Student: The target is the tRNA threonylcarbamoyladenosine biosynthesis protein TsaE: MVRETYSEQETFELGKEIGEHAKGGEVFTLEGDLGVGKTVFTKGFAYGLGVRDDVVSPTFTIVQEYEDGRLPFYHFDVYRIGAVEEMDEIGYEDYIQGEGVCLIEWANLIEEILPGERTQIVIEKDLEKGFDYRKITISQVEGS

The starting minibinder is: SRAERRRLRVRRLPAFFKRIGQEGFSPEEREQFKAQQRAYWERIKDSDDPEVRRIAREGLAAL

Structure prediction before any mutation:
């Protein structure tokens, strides 16, 4: 599925729509260059799950947990991970095999340990369509 | 159980945060790291699991 947004608010609302329909046990990966709008999308996603706390990317702690929505929400930012083995230190397997919803920023850096079944979200700019334009590609990855 | 798995991973976090805190962060990065640790512990400090509560509250006290 490909969606187009023309403002931060529209990107937030798309995140919200996806979060409203997310189911327990689902893993979402969020990819895009620095500054593309991943945080805006993530705030919408968490809001759609019912999370009302302030959501910021856990760049230094790698993981954050939220329990105030309709499902446990596990937010990862793996930008600073030096090696995939460090994910074991935070109990990564327990999160992705559990009943909550995981959203993983910079997931390409840990591709080899991503679950075979996941929803991939890619956010891209296209400056020919405007500064605020985003192309958001949402794909189901299955069975590898 | 989910509660037991959470307890086990929460037990590991103090050592993990301590190891990461030995990295060469700038003063600004160090403050962000502290803030993120606080946010993590604050969200679980009132857990129904007594050990999770203790670890979270000890983590907050150490910041």
């Amino acid at each position: 599925m490909v969606r187009e947004t023309y403002s931060e608010q529209e990107t937030f609302e798309l995140g919200k729509e996806i979060g409203e329909h997310a189911k327990g046990g689902e893993v979402f990966t969020l990819e895009g260059d620095l500054g593309v709008g991943k945080t805006v999308f993530t705030k919408g996603f968490a809001y759609g799950l019912g999370v009302r706390d302030d959501v910021v990317s856990p760049t230094f702690t790698i993981v954050q947990e939220y329990e105030d929505g309709r499902l446990p929400f596990y937010h990862f930012d793996v930008y600073r991970i030096g090696a995939v083995e460090e994910m074991d230190e935070i109990g990564y397997e327990d999160y992705i095999q559990g009943e909550g919803v995981c959203l993983i920023e910079w997931a390409n850096l840990i591709e080899e340990i991503l679950p075979g079944e996941r929803t991939q979200i890619v956010i891209e700019k296209d400056l020919e369509k405007g500064f605020d334009y985003r192309k958001i590609t949402i794909s189901q990855v299955e069975g590898s | 159980s989910r509660a037991e798995r959470r307890r086990l991973r929460v037990r590991r976090l103090p050592a993990f945060f301590k190891r990461i805190g030995q990295e060469g962060f700038s003063p600004e990065e160090r403050e962000q790291f502290k803030a993120q640790q606080r946010a993590y512990w604050e969200r679980i400090k009132d857990s129904d699991d007594p050990e999770v509560r203790r670890i979270a509250r000890e983590g907050l006290a150490a910041l």

All structures and binding changes here are a computational model's predictions, not measurements.

The first candidate changes binder Ile20 to Arg and Gln36 to Glu. Ile20 grazes target Phe60, while Gln36 hydrogen-bonds to the target backbone at Ser57, Thr59, Phe60 and Thr61. What happens?

Tutor: It ranks far worse, so the starting design remains the template, the one we build on. No reliable binding pose emerges, and neither substitution can be blamed alone.

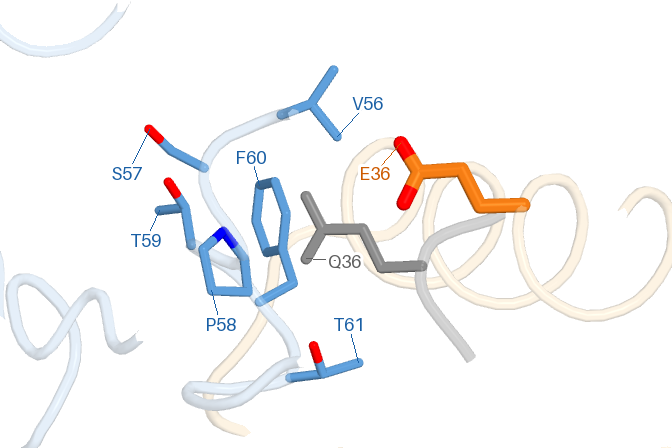
Gln36 to Glu is overlaid on the earlier pose beside target residues Val56 through Thr61, with the old side chain gray, the new orange and the target's residues blue. Each close-up shows one of several predicted models, with close polar atoms joined by dashes; the text goes by what most predictions agree on, which may be fewer bonds.

Student: What about Arg2 to Lys with Gln32 to Arg? Arg2 forms a salt bridge with target Glu67 and touches Pro72; Gln32 rests on target Phe60.

Tutor: The ranking is about level, and the template stays. Lys2 has no lasting contact, while Arg32 still meets Phe60, suggesting that Arg2's contacts count for little here.

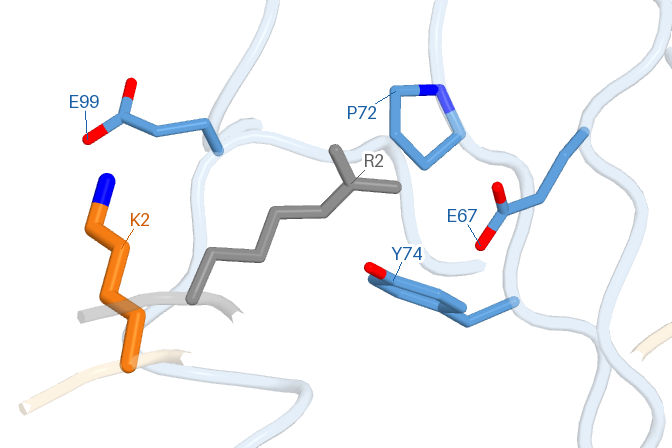
Arg2 to Lys is shown with target Glu67, Pro72, Tyr74 and Glu99.

Student: Suppose Leu13 to Met accompanies Gln36 to Glu. Leu13 lies against target Ile90, and Gln36 holds the target loop around Phe60.

Tutor: That ranks better and becomes the template. Met13 keeps the Ile90 contact. Glu36 bonds to the backbone of target Thr59, Phe60 and Thr61, and to Thr61's side chain. A carboxylate may suit the loop's backbone NH groups, though Met13 could share the credit.

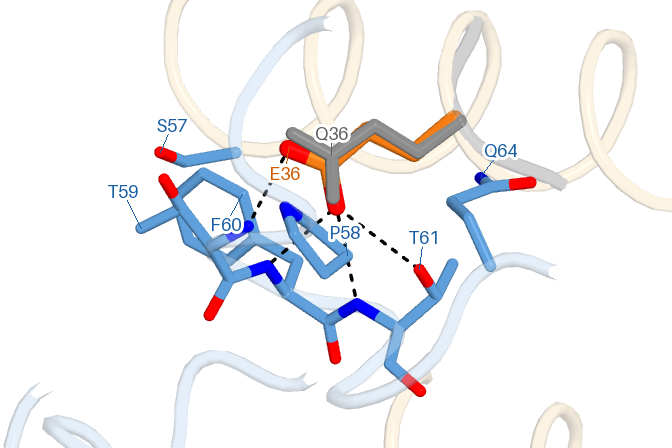
Gln36 to Glu appears beside target Ser57 through Thr61 and Gln64.

Student: Next come Ile20 to Arg and Phe25 to Leu. Ile20, in the binder's first helix, brushes target Phe60, and Phe25, in its loop, leans on that same ring.

Tutor: This candidate ranks far worse and is dropped. It cannot be placed confidently on the target, so there are no contacts to explain why.

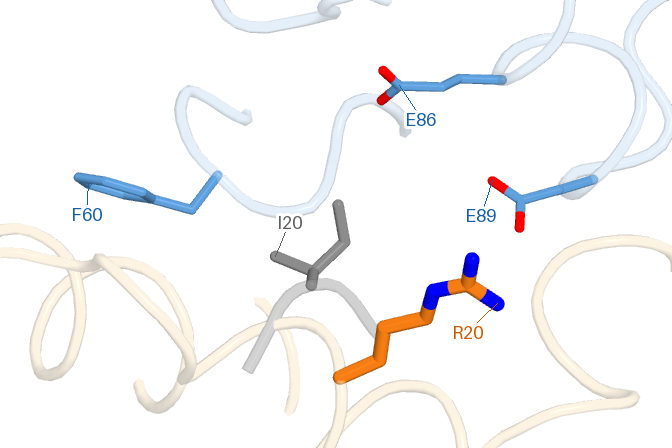
Ile20 to Arg is laid onto the earlier pose near target Phe60, Glu86 and Glu89.

Student: How about Pro14 to Ser, Gly21 to Ala and Ile44 to Lys? None of the old residues touches the target consistently.

Tutor: Together they rank better, and all three carry forward. Lys44, in the second helix, gains a salt bridge with target Glu65. Ser14 and Ala21 make no steady contact, but replacing proline and glycine may stabilize the first helix. Either effect could be responsible.

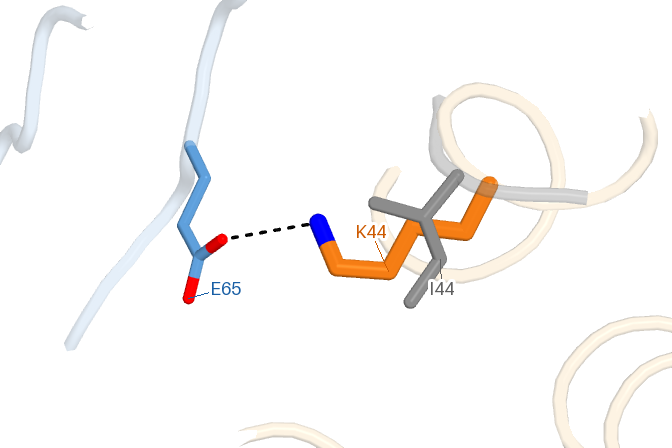
Ile44 to Lys is drawn with target Glu65.

Student: Now take Arg9 to Met, Arg12 to Asn and Ile20 to His. On the target, Arg9 pairs with Glu65 and touches Tyr95, Arg12 meets Gly91, and Ile20 skims Phe60.

Tutor: The result ranks worse, leaving the template unchanged. Met9 contacts target Tyr74, Asp94 and Tyr95, Asn12 meets Ile90, and His20 hydrogen-bonds to Glu89. However, the Glu65 salt bridge from position 9 is gone, as is binder Arg19's to target Glu86. Losing positive charge against this acidic surface probably outweighs the gains.

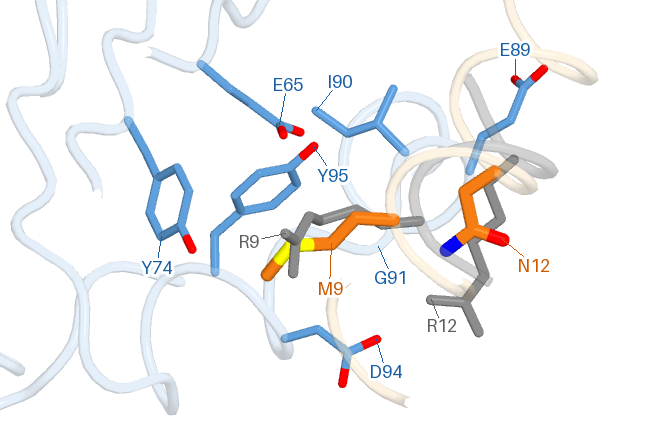
Arg9 to Met and Arg12 to Asn are shown with target residues including Glu65, Ile90 and Tyr95.

Student: And Phe16 to His with Tyr40 to Ser? Phe16 sits against target Ile62, Glu89 and Ile90. Tyr40 lies along target Gln64 and Glu65, hydrogen-bonding to the latter.

Tutor: They rank far worse, with no dependable pose. Histidine is more polar than phenylalanine and serine much smaller than tyrosine, so both helices plausibly lose packing.

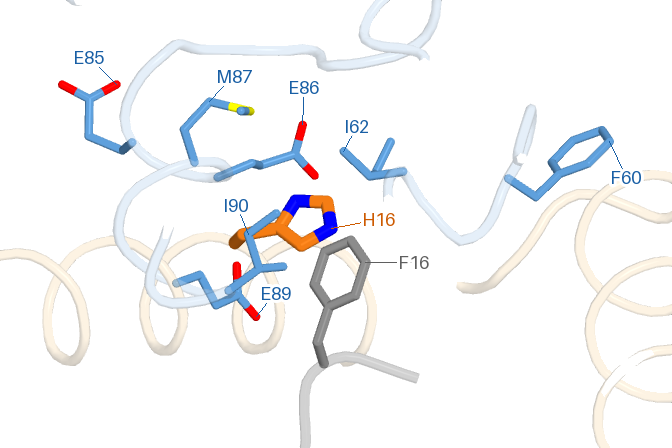
Phe16 to His is superimposed on the earlier pose near target Ile62, Glu89 and Ile90.

Student: What if Phe16 to Met, at that same patch, comes with Ala39 to Thr? Ala39 only just reaches target Gln64.

Tutor: This ranks worse, so we keep the template. Met16 retains the ring's partners and adds target Thr61, while Thr39 rests on Gln64. Those contacts don't explain the drop, though a rigid aromatic ring may fill the patch better than a flexible chain.

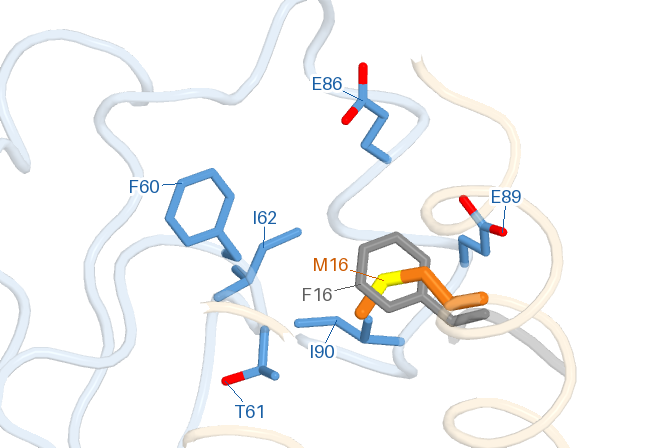
Phe16 to Met appears among target Thr61, Ile62, Glu89 and Ile90.

Student: Consider Arg2 to Ser, Glu36 to Asp and Arg43 to Gln. Arg2 now pairs with target Glu99, and Glu36 grips the Phe60 loop. Arg43 pairs with target Asp53, hydrogen-bonds to Gln64 and the Asp54 backbone, and touches Tyr66.

Tutor: The candidate ranks far worse and finds no convincing placement. Aspartate may be too short to reach the loop's backbone, but removing two salt-bridging arginines could matter as much.

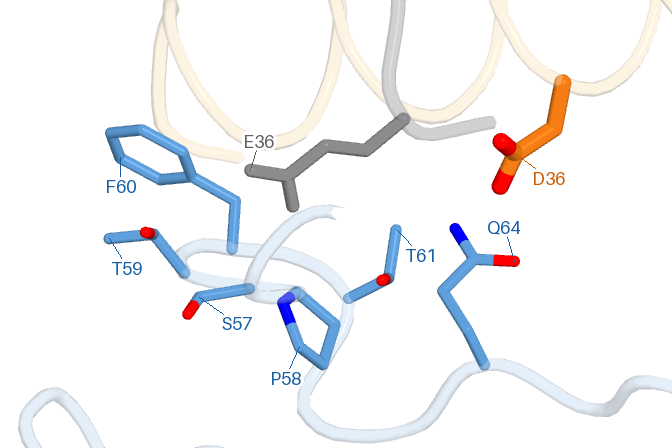
Glu36 to Asp is overlaid on the earlier pose beside target Ser57 through Thr61 and Gln64.

Student: How do Arg19 to Ser and Glu36 to Ala fare? Arg19 forms salt bridges with target Glu86 and Glu89, and Glu36 has its bonds to the loop.

Tutor: They too rank far worse, and the pose is uncertain. Alanine's side chain cannot hydrogen-bond and serine has no charge, so two polar attachments are presumably lost together.

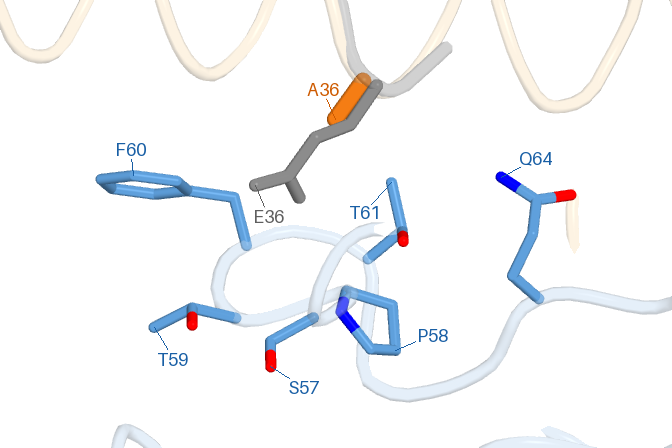
Glu36 to Ala is shown with target Ser57 through Thr61 and Gln64.

Student: And Phe33 to Leu with Glu36 to Ile? Both old residues press on target Phe60 and Thr61 from the second helix.

Tutor: Again the ranking is far worse, without a trustworthy pose. Isoleucine would likely leave the loop's polar backbone without partners, and leucine may not replace the ring's packing.

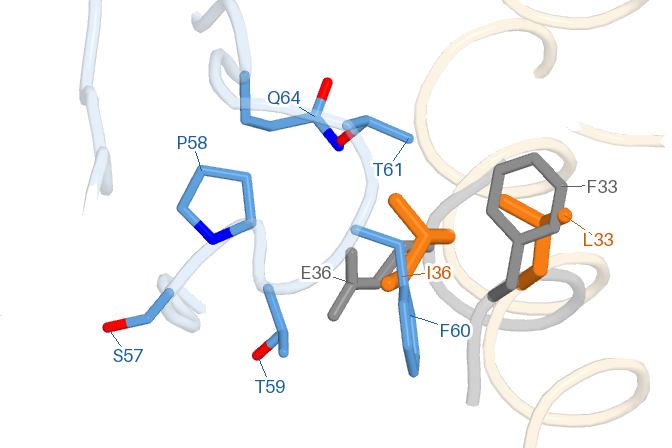
Glu36 to Ile and Phe33 to Leu appear with target Ser57 through Thr61 and Gln64.

Student: What about Arg12 to Leu and Glu23 to Leu? Arg12 touches target Gly91, and Glu23 sits near the like charge of target Glu86.

Tutor: That pair ranks far worse. Neither leucine keeps a target contact, and the binder shifts, separating its Arg9 from target Glu65 and Tyr95, and its Arg2 from Glu99. New salt bridges form elsewhere but apparently don't compensate. These positions may be better served by polar side chains.

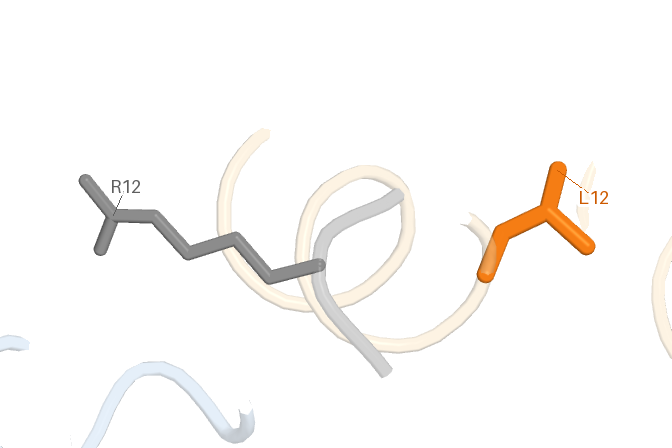
Arg12 to Leu is shown with the old binder laid onto the new pose and no target residue close enough to draw.

Student: Next are Glu36 to Gln and Lys44 to Arg. Glu36 bonds to the target's Phe60 loop, and Lys44 pairs with target Glu65.

Tutor: This ranks worse than the template. Gln36 still bonds to the loop, and Arg44 keeps the salt bridge while adding a hydrogen bond to target Gln64. Binder Arg9, however, loses its bridge to Glu65. A preference for glutamate at 36 would fit, but the two substitutions aren't separated.

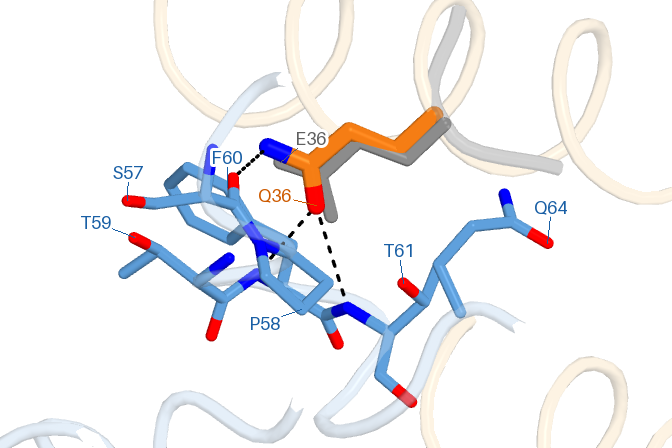
Glu36 to Gln is drawn beside target Ser57 through Thr61 and Gln64.

Student: What follows from Met13 to Val and Tyr40 to Asn? Met13 contacts target Val63 and Ile90, while Tyr40 covers target Gln64 and Glu65.

Tutor: It ranks far worse, and no clear binding mode appears. Both replacements are shorter and less suited to a helix, so lost reach and a less stable fold are each plausible.

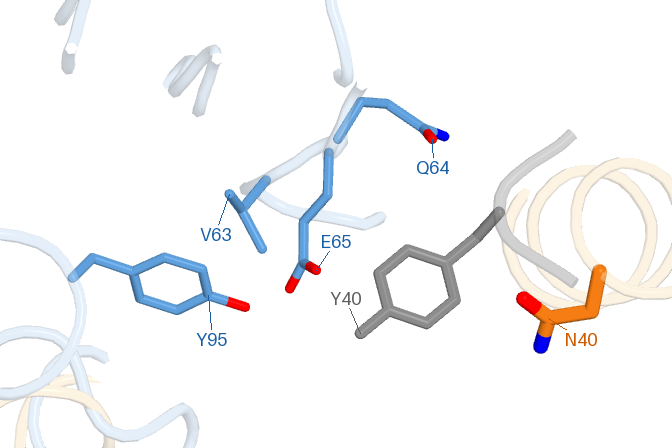
Tyr40 to Asn is laid onto the earlier pose near target Val63, Gln64, Glu65 and Tyr95.

Student: Ile20 to Arg and Phe25 to Leu come up again, on the current template. Ile20 still grazes target Phe60, and Phe25 rests against it.

Tutor: This time the pair ranks better and joins the template. Arg20 hydrogen-bonds to the backbone of target Phe60 and Arg80 and forms a salt bridge with Glu86, while Leu25 keeps the Phe60 contact. The same pair ranks far worse without Ser14, Ala21 and Lys44, so context matters. Perhaps a steadier first helix positions the arginine.

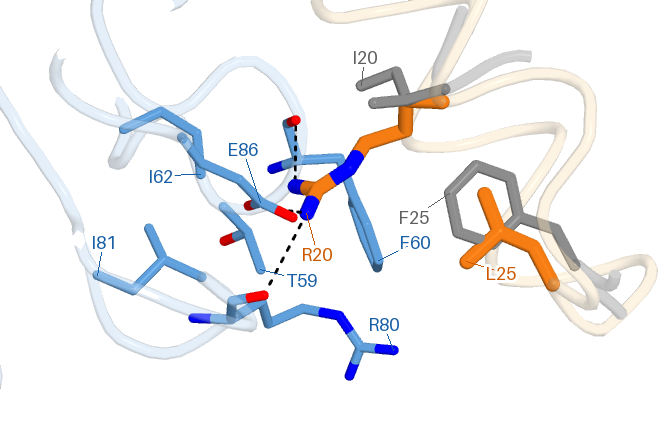
Ile20 to Arg and Phe25 to Leu are shown with target residues including Phe60, Arg80 and Glu86.

Student: And Glu29 to Arg with Gln37 to Asn? Glu29 touches target Phe60 and pairs with target Arg80; Gln37 hardly reaches target Thr61.

Tutor: That candidate ranks worse and is set aside. Arg29 still meets Phe60 but puts a positive charge beside Arg80, and binder Leu25 loses its Phe60 contact. Asn37 remains marginal, so exchanging attraction for repulsion is the likelier cause.

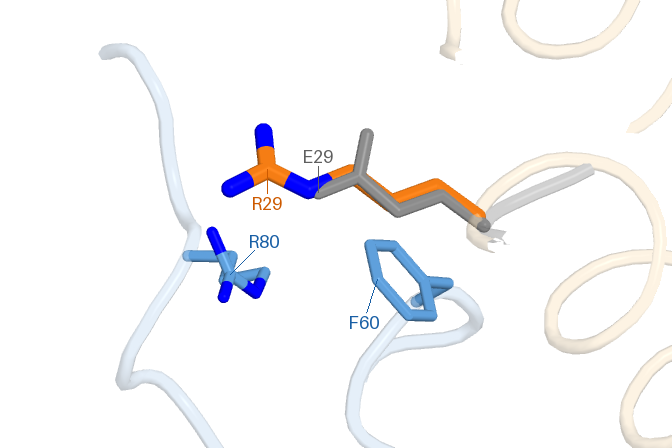
Glu29 to Arg appears with target Phe60 and Arg80.

Student: Which design is best overall?

Tutor: It combines Leu13 to Met, Pro14 to Ser, Ile20 to Arg, Gly21 to Ala, Phe25 to Leu, Gln36 to Glu and Ile44 to Lys. It ranks far better than the start, with a confidently predicted interface. Its sequence is: SRAERRRLRVRRMSAFFKRRAQEGLSPEEREQFKAEQRAYWERKKDSDDPEVRRIAREGLAAL

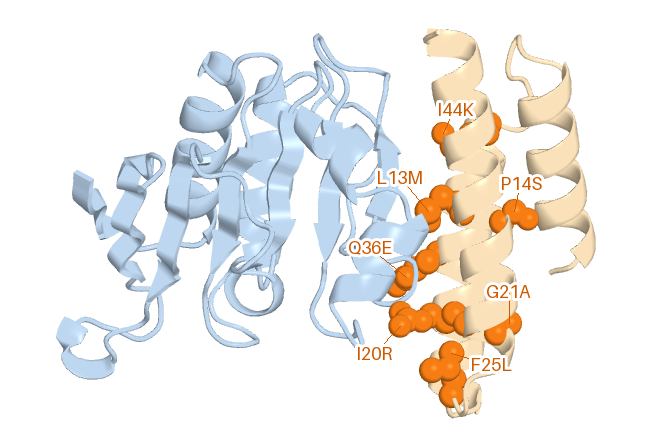
The final complex shows the target in pale blue and the binder in pale orange, with side chains that differ from the start as orange spheres.

Student: So what does this target want from a binder?

Tutor: The predictions favor glutamate at binder position 36, bonding to the target backbone from Thr59 to Thr61, with hydrophobic Leu25 and Phe33 against target Phe60. They also favor aromatic Phe16 and long, nonpolar Met13 over target Ile62, Val63 and Ile90, and Tyr40 along target Gln64 and Glu65.

Around that core, they favor complementary charges: binder Arg9 and Lys44 at target Glu65, Arg19 and Arg20 at target Glu86, Arg43 at target Asp53, and Glu29 at target Arg80. Avoiding proline and glycine in the first helix may help too.

Candidates rank worse when they put a short or nonpolar residue at 36, replace the rings of Phe16 or Tyr40, strip arginines from the acidic patches, or face target Arg80 with a positive charge. Because the substitutions come in groups, each preference is an inference that may depend on the rest of the binder.